Researcher: A glutamate at the end of a helix, just before a glycine-proline loop, marks this site on an ArsR-type helix-turn-helix protein from Kocuria palustris.

The target is: MAYMMRVPSQPSAVHEAAQLLGNTLRLAILNLLREGPFSRAYAADRLGVNESNLSRQLSILTEHDLVTAEMMPGRGRPMLYAINEEAVETMLTLVGNYVRGLPLDRD

The starting nanobody is: EVQLVESGGGLVQPGGSLRLSCVGSGRVSPKPKDGWYRQAPGQEPEFLARIPEPNPRMYADSVKGRFTISRDLAKSTVYLQMDYLKPEDTAVYYCNAVTPQYENSAWGQGTQVTVSS

Predicted structure:
């Protein structure tokens, strides 16, 4: 992820959320994968980006648990990706609460 | 537990039709997203169709106008009607179901469709 200024008084969870959500391609991937699971090739085609760029951003989202990866049954064990709706909703709520001055761990 | 079983595959001539069925014993859903995929030998998997809740249905461009996904909730069954079949449609077809409770898909074992003279 690209460098983003650390604000000393800002909770680290909010900083991480800003880094993850502050990318147009990552947001587009999350939106598409709501209807997943999809392969990298399918997602790259639907979003109109090359597979290398998609794979890089998809790996970031998967590493931070915003996207899940699963193997399809069958030969070759192809990988498919889907949104982690609960994790994404939690992150969106965290950012929304922070910006509004609400408690961050509000259920 | 979600268990999916496909049936209805087989050998069909070009231009023919098949209807695949996918039965999900124990499926529990306020908002299931049922779908179909296929994989030909040596190929990447291909998404075909999905019923997202609420409608409308999604289709891959390669099958629009030829394939129709439908569902019978009373029978816990999802169907894929396949018309105007081509040799390029030869593949193993898989159904899946995505629910919020699982965070991952439930899959069937696959059913072979062969389109050949």
């Amino acid at each position: 992820m690209a460098y983003m200024m650390r604000v000393p008084s800002q909770p680290s969870a909010v900083h991480e959320a800003a880094q993850l959500l502050g990318n147009t391609l990552r947001l587009a991937i999350l939106n598409l994968l709501r209807e997943g699971p999809f392969s990298r090739a399918y997602a790259a085609d639907r979003l109109g980006v090359n597979e290398s760029n998609l794979s890089r951003q998809l790996s970031i989202l998967t590493e931070h648990d915003l996207v899940t990866a699963e193997m399809m049954p069958g030969r070759g064990r192809p990988m498919l990706y889907a949104i982690n709706e609960e994790a994404v909703e939690t992150m969106l709520t965290l950012v929304g609460n922070y910006v509004r001055g609400l408690p961050l761990d509000r259920d | 537990e979600v268990q999916l079983v496909e049936s209805g595959g087989g050998l069909v001539q070009p231009g023919g039709s098949l209807r695949l069925s996918c039965v999900g014993s124990g499926r529990v859903s306020p908002k299931p997203k049922d779908g179909w995929y296929r994989q030909a030998p040596g190929q990447e998997p291909e998404f075909l169709a999905r019923i997202p809740e609420p409608n409308p249905r999604m289709y891959a461009d390669s099958v629009k106008g030829r394939f129709t996904i439908s569902r019978d909730l009373a029978k816990s069954t999802v169907y894929l009607q396949m018309d105007y079949l081509k040799p390029e449609d030869t593949a193993v077809y898989y159904c899946n179901a995505v629910t919020p409770q699982y965070e991952n898909s439930a899959w069937g074992q696959g059913t072979q469709v062969t389109v050949s003279s």

Modeller: Every effect on binding here is estimated from modelled structures and is untested by experiment. Numbering is sequential along each chain. Mutated residues are always the binder's, and their contact partners are the target's.

Researcher: Take arginine 50 to asparagine, asparagine 96 to aspartate and asparagine 104 to methionine. In CDR2, Arg50 hydrogen-bonds to the backbone of that glutamate, target Glu35. In CDR3, Asn96 grazes Pro37, and Asn104 grazes Ala69 and Glu70. Does this mutant at least match the parent sequence?

Modeller: No, it is predicted to fall far short. No reliable pose emerges, so contacts cannot explain why.

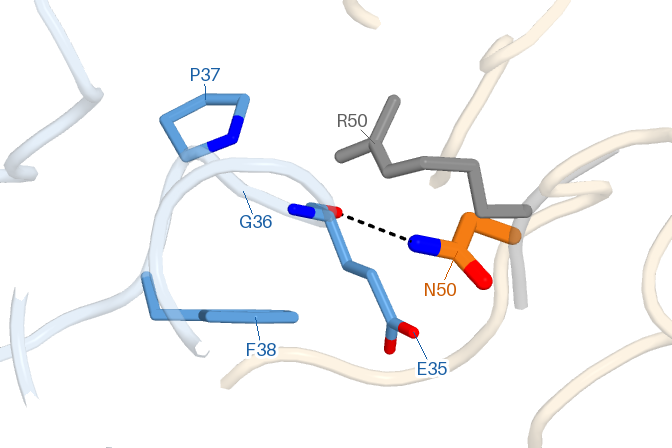
Arginine 50 to asparagine near target Glu35, with the old side chain gray, the new one orange and target residues blue. The close-ups each come from a single predicted structure, whose polar contacts are dashed; a bond that most other predictions lack is treated as absent in the text.

Researcher: True or false: arginine 50 to glutamate, methionine 58 to leucine and asparagine 104 to glutamate favor binding. Met58, in CDR2, rests against Glu35.

Modeller: False; predicted binding is much worse, with no dependable pose. Added negative charge may suit this acidic surface poorly.

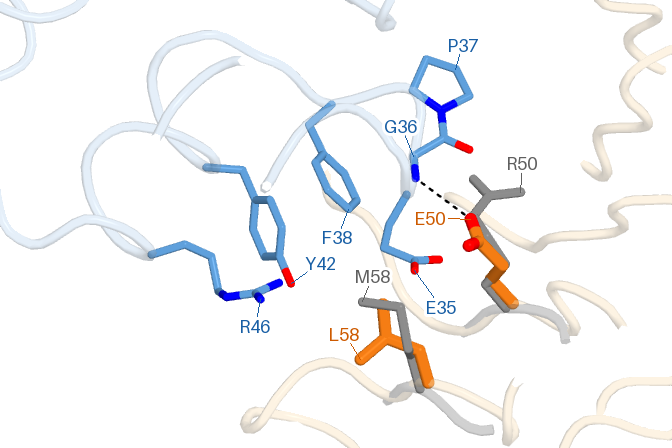
Arginine 50 to glutamate and methionine 58 to leucine, near target Glu35 and Phe38.

Researcher: Assess whether lysine 33 to serine, glutamate 103 to glycine and asparagine 104 to leucine damage binding. Lys33, in CDR1, bonds to Arg34's backbone and forms salt bridges with Glu35 and Glu85; Glu103 brushes Thr68.

Modeller: They don't; predicted binding holds about steady, and the parent sequence stays. None of the new residues makes a lasting contact, so those bridges seem dispensable here.

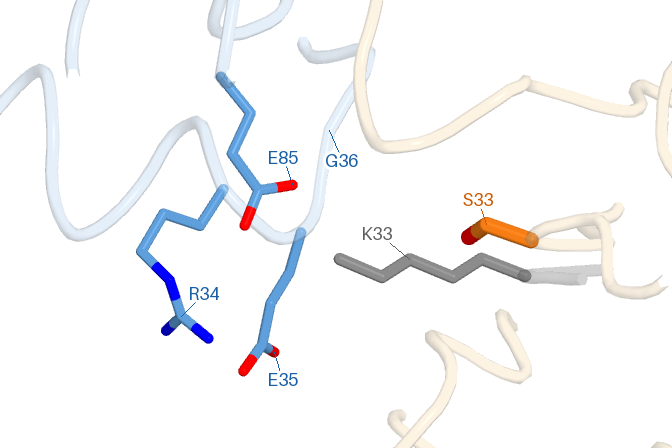
Lysine 33 to serine, near target Arg34, Glu35 and Glu85.

Researcher: Do arginine 50 to leucine and glutamate 103 to serine, at the Glu35 and Thr68 contacts, weaken binding?

Modeller: Yes, the prediction is weaker. Leu50 lies against Glu35, but its side chain cannot donate a hydrogen bond, a likely cost.

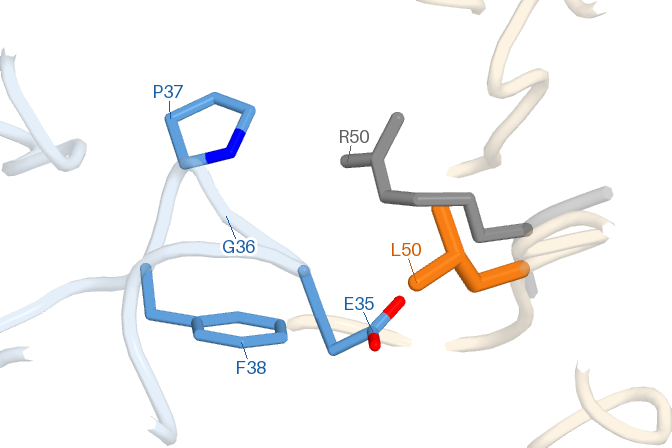
Arginine 50 to leucine, near target Glu35 and Gly36.

Researcher: I'm tempted to drop proline 52 to serine, threonine 99 to asparagine and asparagine 104 to leucine. Pro52 skims Glu35, Asn104 skims Glu70, and Thr99 has no steady partner. Would I miss a better binder?

Modeller: No, predicted binding is about the same, so the parent sequence stays. Ser52 bonds to Glu35 and Leu104 leans on Glu70, apparently without net benefit.

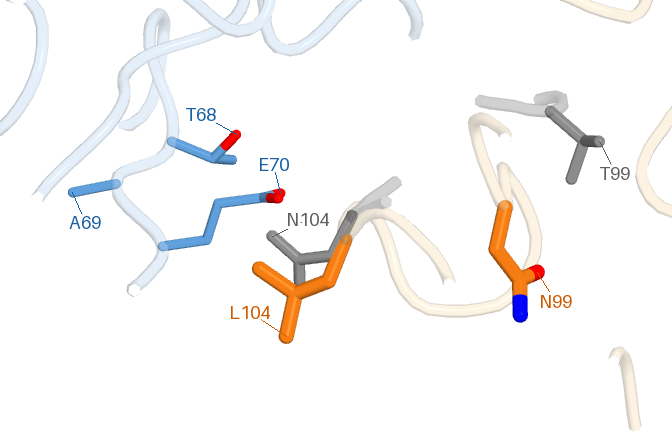
Asparagine 104 to leucine and threonine 99 to asparagine, with target Thr68 and Glu70.

Researcher: Do arginine 50 to tyrosine, glutamate 103 to phenylalanine and serine 105 to histidine enhance binding? Ser105 bonds to Glu70 through both backbone and side chain.

Modeller: No, they sharply reduce predicted binding and leave no trustworthy pose. Bulky rings may disrupt the polar contacts.

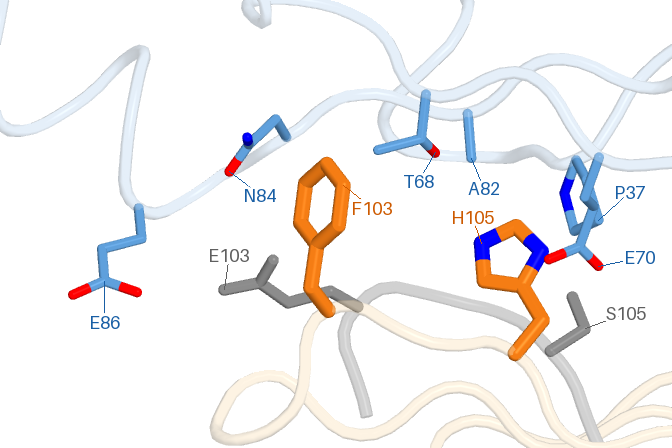
Serine 105 to histidine and glutamate 103 to phenylalanine, near target Thr68 and Glu70.

Researcher: Next come arginine 50 to phenylalanine and proline 52 to leucine, both by Glu35, with glutamate 103 to histidine, by Thr68. Does this mutant measure up?

Modeller: No, it is predicted to fall short. Phe50 touches Glu35 without bonding, and binder Gln39 and Trp107 lose hydrogen bonds to target Arg75 and Glu70, which probably contributes.

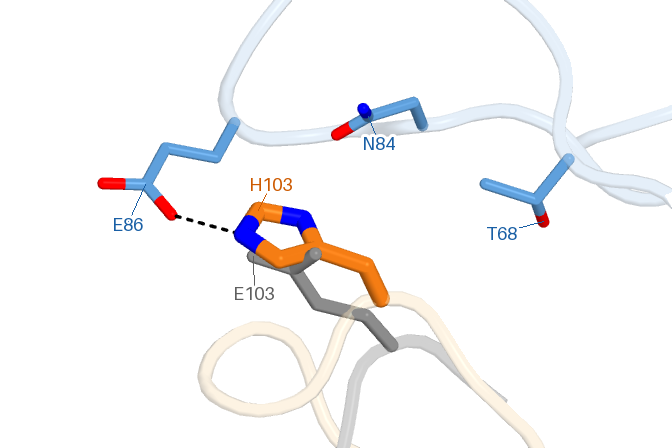
Glutamate 103 to histidine, near target Thr68, Asn84 and Glu86.

Researcher: True or false: arginine 50 to glutamate, proline 52 to threonine and methionine 58 to isoleucine, all at Glu35, favor binding.

Modeller: False; they are expected to disfavor it. Glu50 bonds to Gly36's backbone and, like Ile58, sits against Glu35, where the two acids may repel.

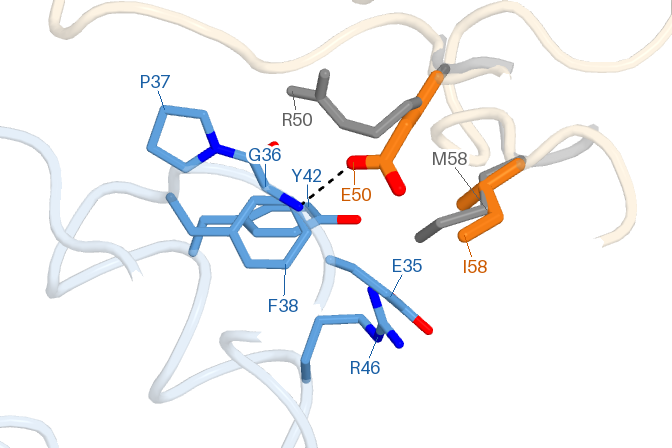
Arginine 50 to glutamate and methionine 58 to isoleucine, near target Glu35 and Gly36.

Researcher: Assess whether tyrosine 102 to arginine and glutamate 103 to lysine do damage. Tyr102 has no steady partner, and Glu103 only brushes Thr68.

Modeller: They don't; predicted binding improves, and this becomes the parent sequence. Lys103 settles against Thr68, while Arg102 makes no stable contact. A more positive CDR3 plausibly complements the target's glutamates.

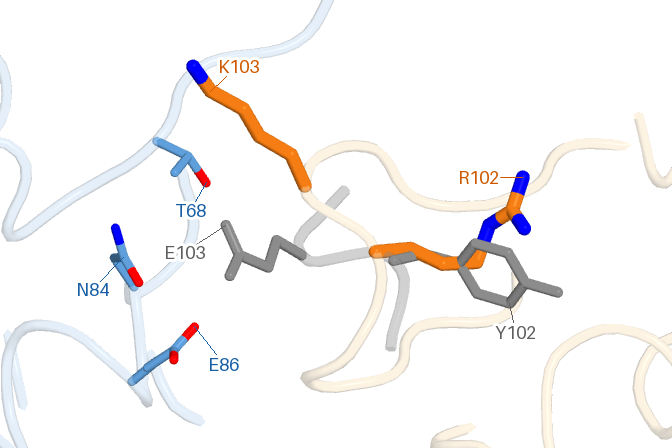
Glutamate 103 to lysine and tyrosine 102 to arginine, near target Thr68 and Glu86.

Researcher: Do lysine 33 to phenylalanine and asparagine 96 to phenylalanine make a weaker binder? Lys33 pairs with Glu35 and Glu85; Asn96 grazes Pro37.

Modeller: Yes, far weaker by prediction, with no convincing pose. Since serine is tolerated at position 33, crowding seems a likelier cause than lost charge.

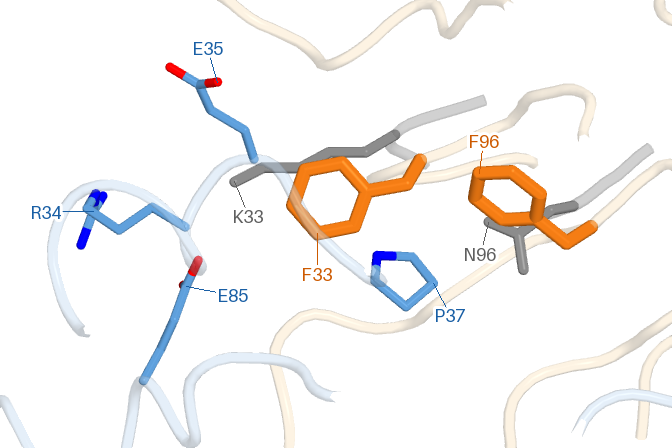
Lysine 33 and asparagine 96 to phenylalanine, near target Glu35 and Pro37.

Researcher: Would I lose a better binder by skipping arginine 50 to isoleucine, asparagine 55 to lysine and methionine 58 to glutamine? Arg50 now bonds to the Glu35 and Gly36 backbones; Asn55 bonds to Glu35, and Met58 rests on it.

Modeller: No, skip it; predicted binding declines. Lys55 gains a salt bridge to Glu35, but binder Lys33 loses its own and Ile50 lacks the backbone bonds, probably a poor trade.

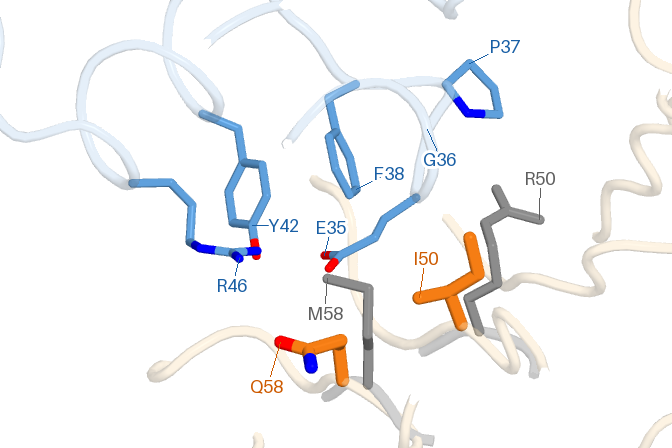
Arginine 50 to isoleucine and methionine 58 to glutamine, near target Glu35 and Arg46.

Researcher: Do valine 98 to phenylalanine, glutamine 101 to arginine and lysine 103 to glycine enhance binding? Val98 skims Gly36 and Pro37, Gln101 has no steady partner, and Lys103 rests on Thr68.

Modeller: Yes, they enhance predicted binding and enter the parent sequence. Phe98 covers Glu35, Gly36, Pro37 and Ala82. Arg101 forms a salt bridge with Glu86 and pairs backbones with Glu85 and Glu86, while Gly103's backbone bonds to Thr68. Packing, charge and flexibility may all help, though none is isolated.

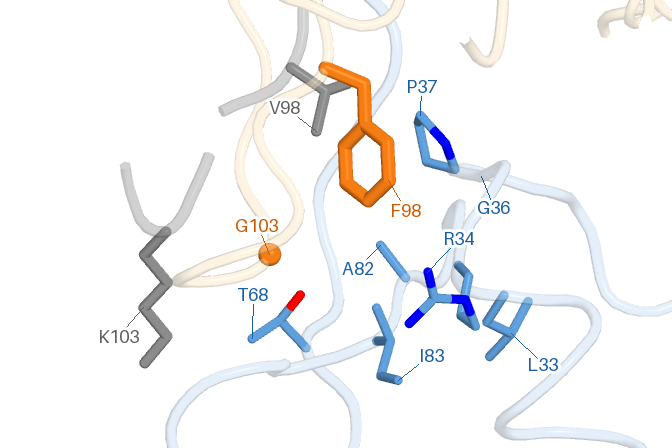
Valine 98 to phenylalanine and lysine 103 to glycine, near target Pro37, Thr68 and Ala82.

Researcher: I need something at least that good. Do proline 56 to lysine, threonine 99 to aspartate and asparagine 104 to threonine clear the bar? Only Asn104 has even a light contact, with Glu70.

Modeller: Yes, the mutant is predicted to surpass it and becomes the parent sequence. The new side chains add no contacts. Binder Gly103 gains a backbone bond with target Ile83, so the benefit may come through loop shape.

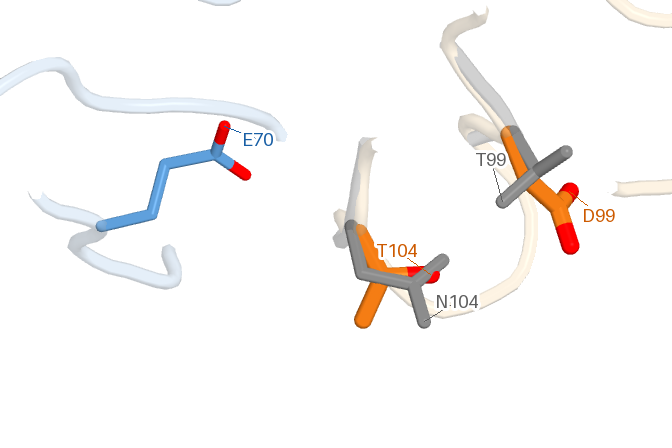
Asparagine 104 to threonine and threonine 99 to aspartate, with target Glu70.

Researcher: True or false: arginine 101 to leucine, glycine 103 to glutamate and serine 105 to asparagine favor binding. Arg101 holds Glu85 and Glu86, Gly103 holds Thr68 and Ile83, and Ser105 holds Glu70.

Modeller: False; computed binding drops steeply. Leu101 and Glu103 disengage, and Asn105 keeps only the side-chain bond to Glu70, suggesting that CDR3 shifts out of place.

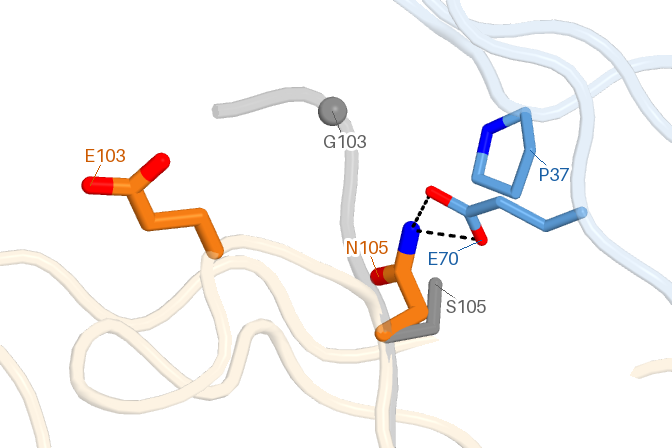
Glycine 103 to glutamate and serine 105 to asparagine, with target Pro37 and Glu70 and the old binder overlaid on the new pose.

Researcher: Assess whether arginine 50 to alanine, arginine 101 to leucine and serine 105 to threonine do harm. Their partners include Glu35, Glu86 and Glu70, respectively.

Modeller: They do; predicted binding suffers badly. Ala50 loses contact, Leu101 cannot form the salt bridge, and Thr105 loses the backbone bond. These losses probably add up.

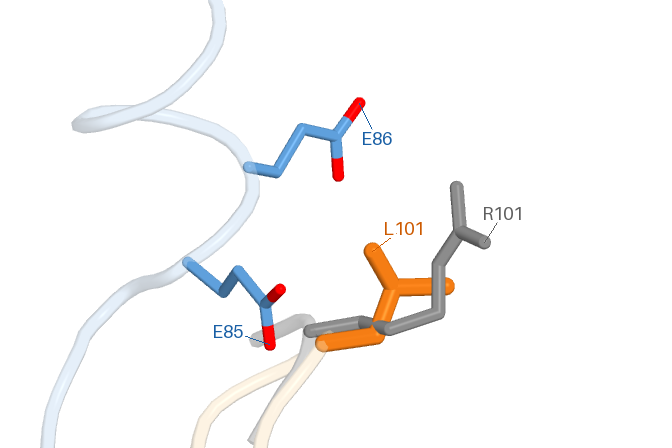
Arginine 101 to leucine, near target Glu85 and Glu86.

Researcher: Do arginine 50 to leucine, phenylalanine 98 to tyrosine and arginine 101 to leucine weaken binding? The first two meet Glu35 and Gly36, and the third meets Glu85 and Glu86.

Modeller: Yes, greatly, by prediction. Tyr98 adds bonds to the Leu33 and Ile83 backbones, and Leu101 keeps its backbone pairing. Losing both arginines' polar contacts, plus binder Lys33's, likely outweighs that.

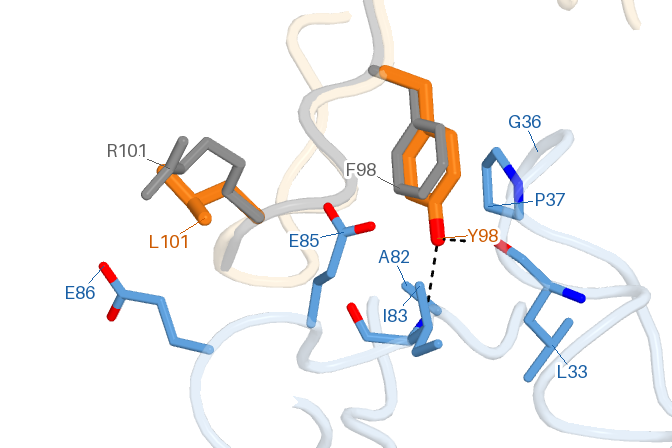
Phenylalanine 98 to tyrosine and arginine 101 to leucine, near target Leu33, Ile83 and Glu86.

Researcher: I might drop arginine 50 to lysine, phenylalanine 98 to tryptophan and serine 105 to threonine, whose contacts include Glu35, Pro37 and Glu70, respectively. Would I miss an improvement?

Modeller: No, drop it; predicted binding plunges. Lys50 bonds only to Gly36, and Thr105 loses the backbone bond. Trp98 merely grazes Glu70, perhaps being too large for the patch that phenylalanine covers.

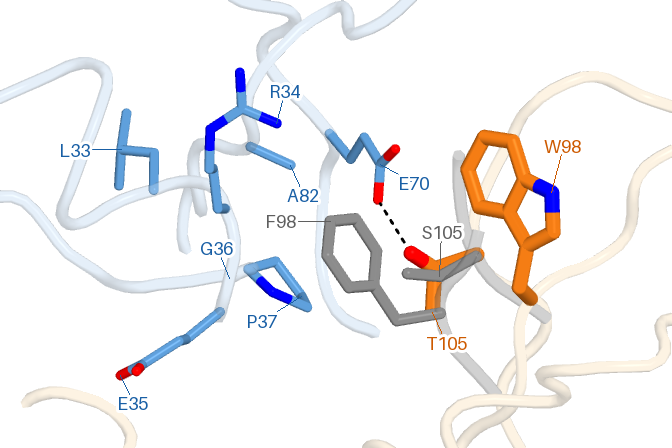
Phenylalanine 98 to tryptophan and serine 105 to threonine, with target Pro37, Glu70 and Ala82.

Researcher: Do proline 100 to histidine, arginine 102 to tyrosine and serine 105 to asparagine enhance binding? Pro100 pairs backbones with Glu85, Arg102 now forms a salt bridge with Glu86, and Ser105 holds Glu70.

Modeller: No, they greatly reduce modelled binding. His100 bonds to Arg34 and Glu85, but Tyr102 loses contact and several CDR3 backbone bonds vanish, which probably matters more.

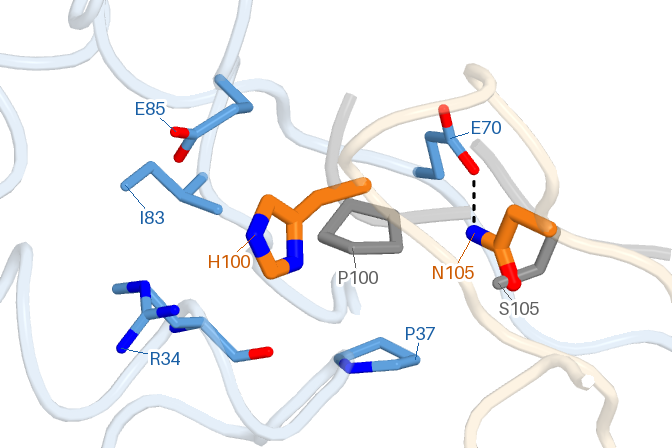
Proline 100 to histidine and serine 105 to asparagine, near target Arg34, Glu70 and Glu85.

Researcher: Take arginine 50 to lysine and proline 100 to isoleucine. Arg50 bonds to Glu35 and Gly36, and Pro100 to Glu85. Does this mutant match the parent sequence?

Modeller: No, it is predicted to fall short. Ile100 keeps the backbone bond and adds packing on Arg34 and Ile83. However, Lys50 loses the Glu35 bond and binder Lys33 its Arg34 bond, possibly explaining the decline.

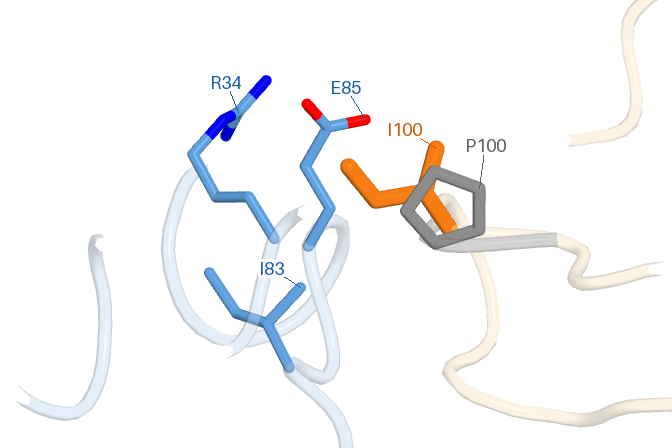
Proline 100 to isoleucine, near target Arg34, Ile83 and Glu85.

Researcher: Which design comes out best?

Modeller: The current parent sequence, with Lys56, Phe98, Asp99, Arg101, Arg102, Gly103 and Thr104. Its interface is confidently modelled, and it is predicted to bind far better than the start.

Its sequence is: EVQLVESGGGLVQPGGSLRLSCVGSGRVSPKPKDGWYRQAPGQEPEFLARIPEPNKRMYADSVKGRFTISRDLAKSTVYLQMDYLKPEDTAVYYCNAFDPRRGTSAWGQGTQVTVSS

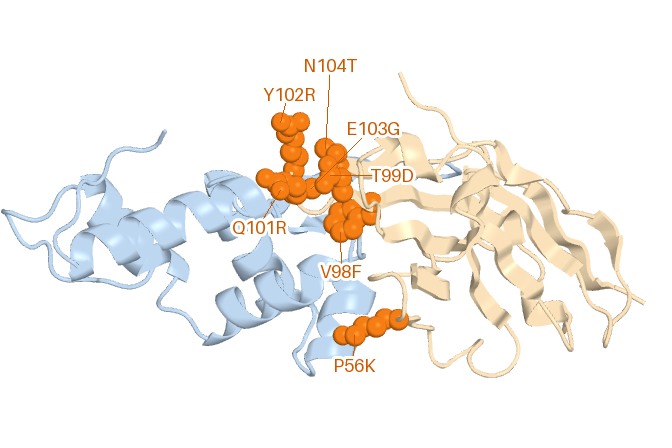
The whole final complex, with the target pale blue, the binder pale orange and side chains that differ from the start as orange spheres.

Researcher: What does this target want from a binder?

Modeller: The predictions favor arginine at binder position 50, bonding to the backbone of target Glu35 and Gly36. Every mutant replacing it fares worse, though always alongside other mutations. In CDR3, they favor Phe98 over target Pro37 and Ala82, arginines at 101 and 102 facing target Glu86, and a small Ser105 at target Glu70. Binder Pro100 and Gly103 supply backbone bonds.

The binder's framework, never varied here, also carries the interface: Tyr37 and Phe47 cover target Pro37, Phe38 and Tyr42, while Pro45, Tyr94 and Trp107 surround target Met72.

On the binder, the predictions argue against paired rings at 33 and 96, anything larger than phenylalanine at 98 or serine at 105, and trading the arginines' polar contacts for hydrophobic ones.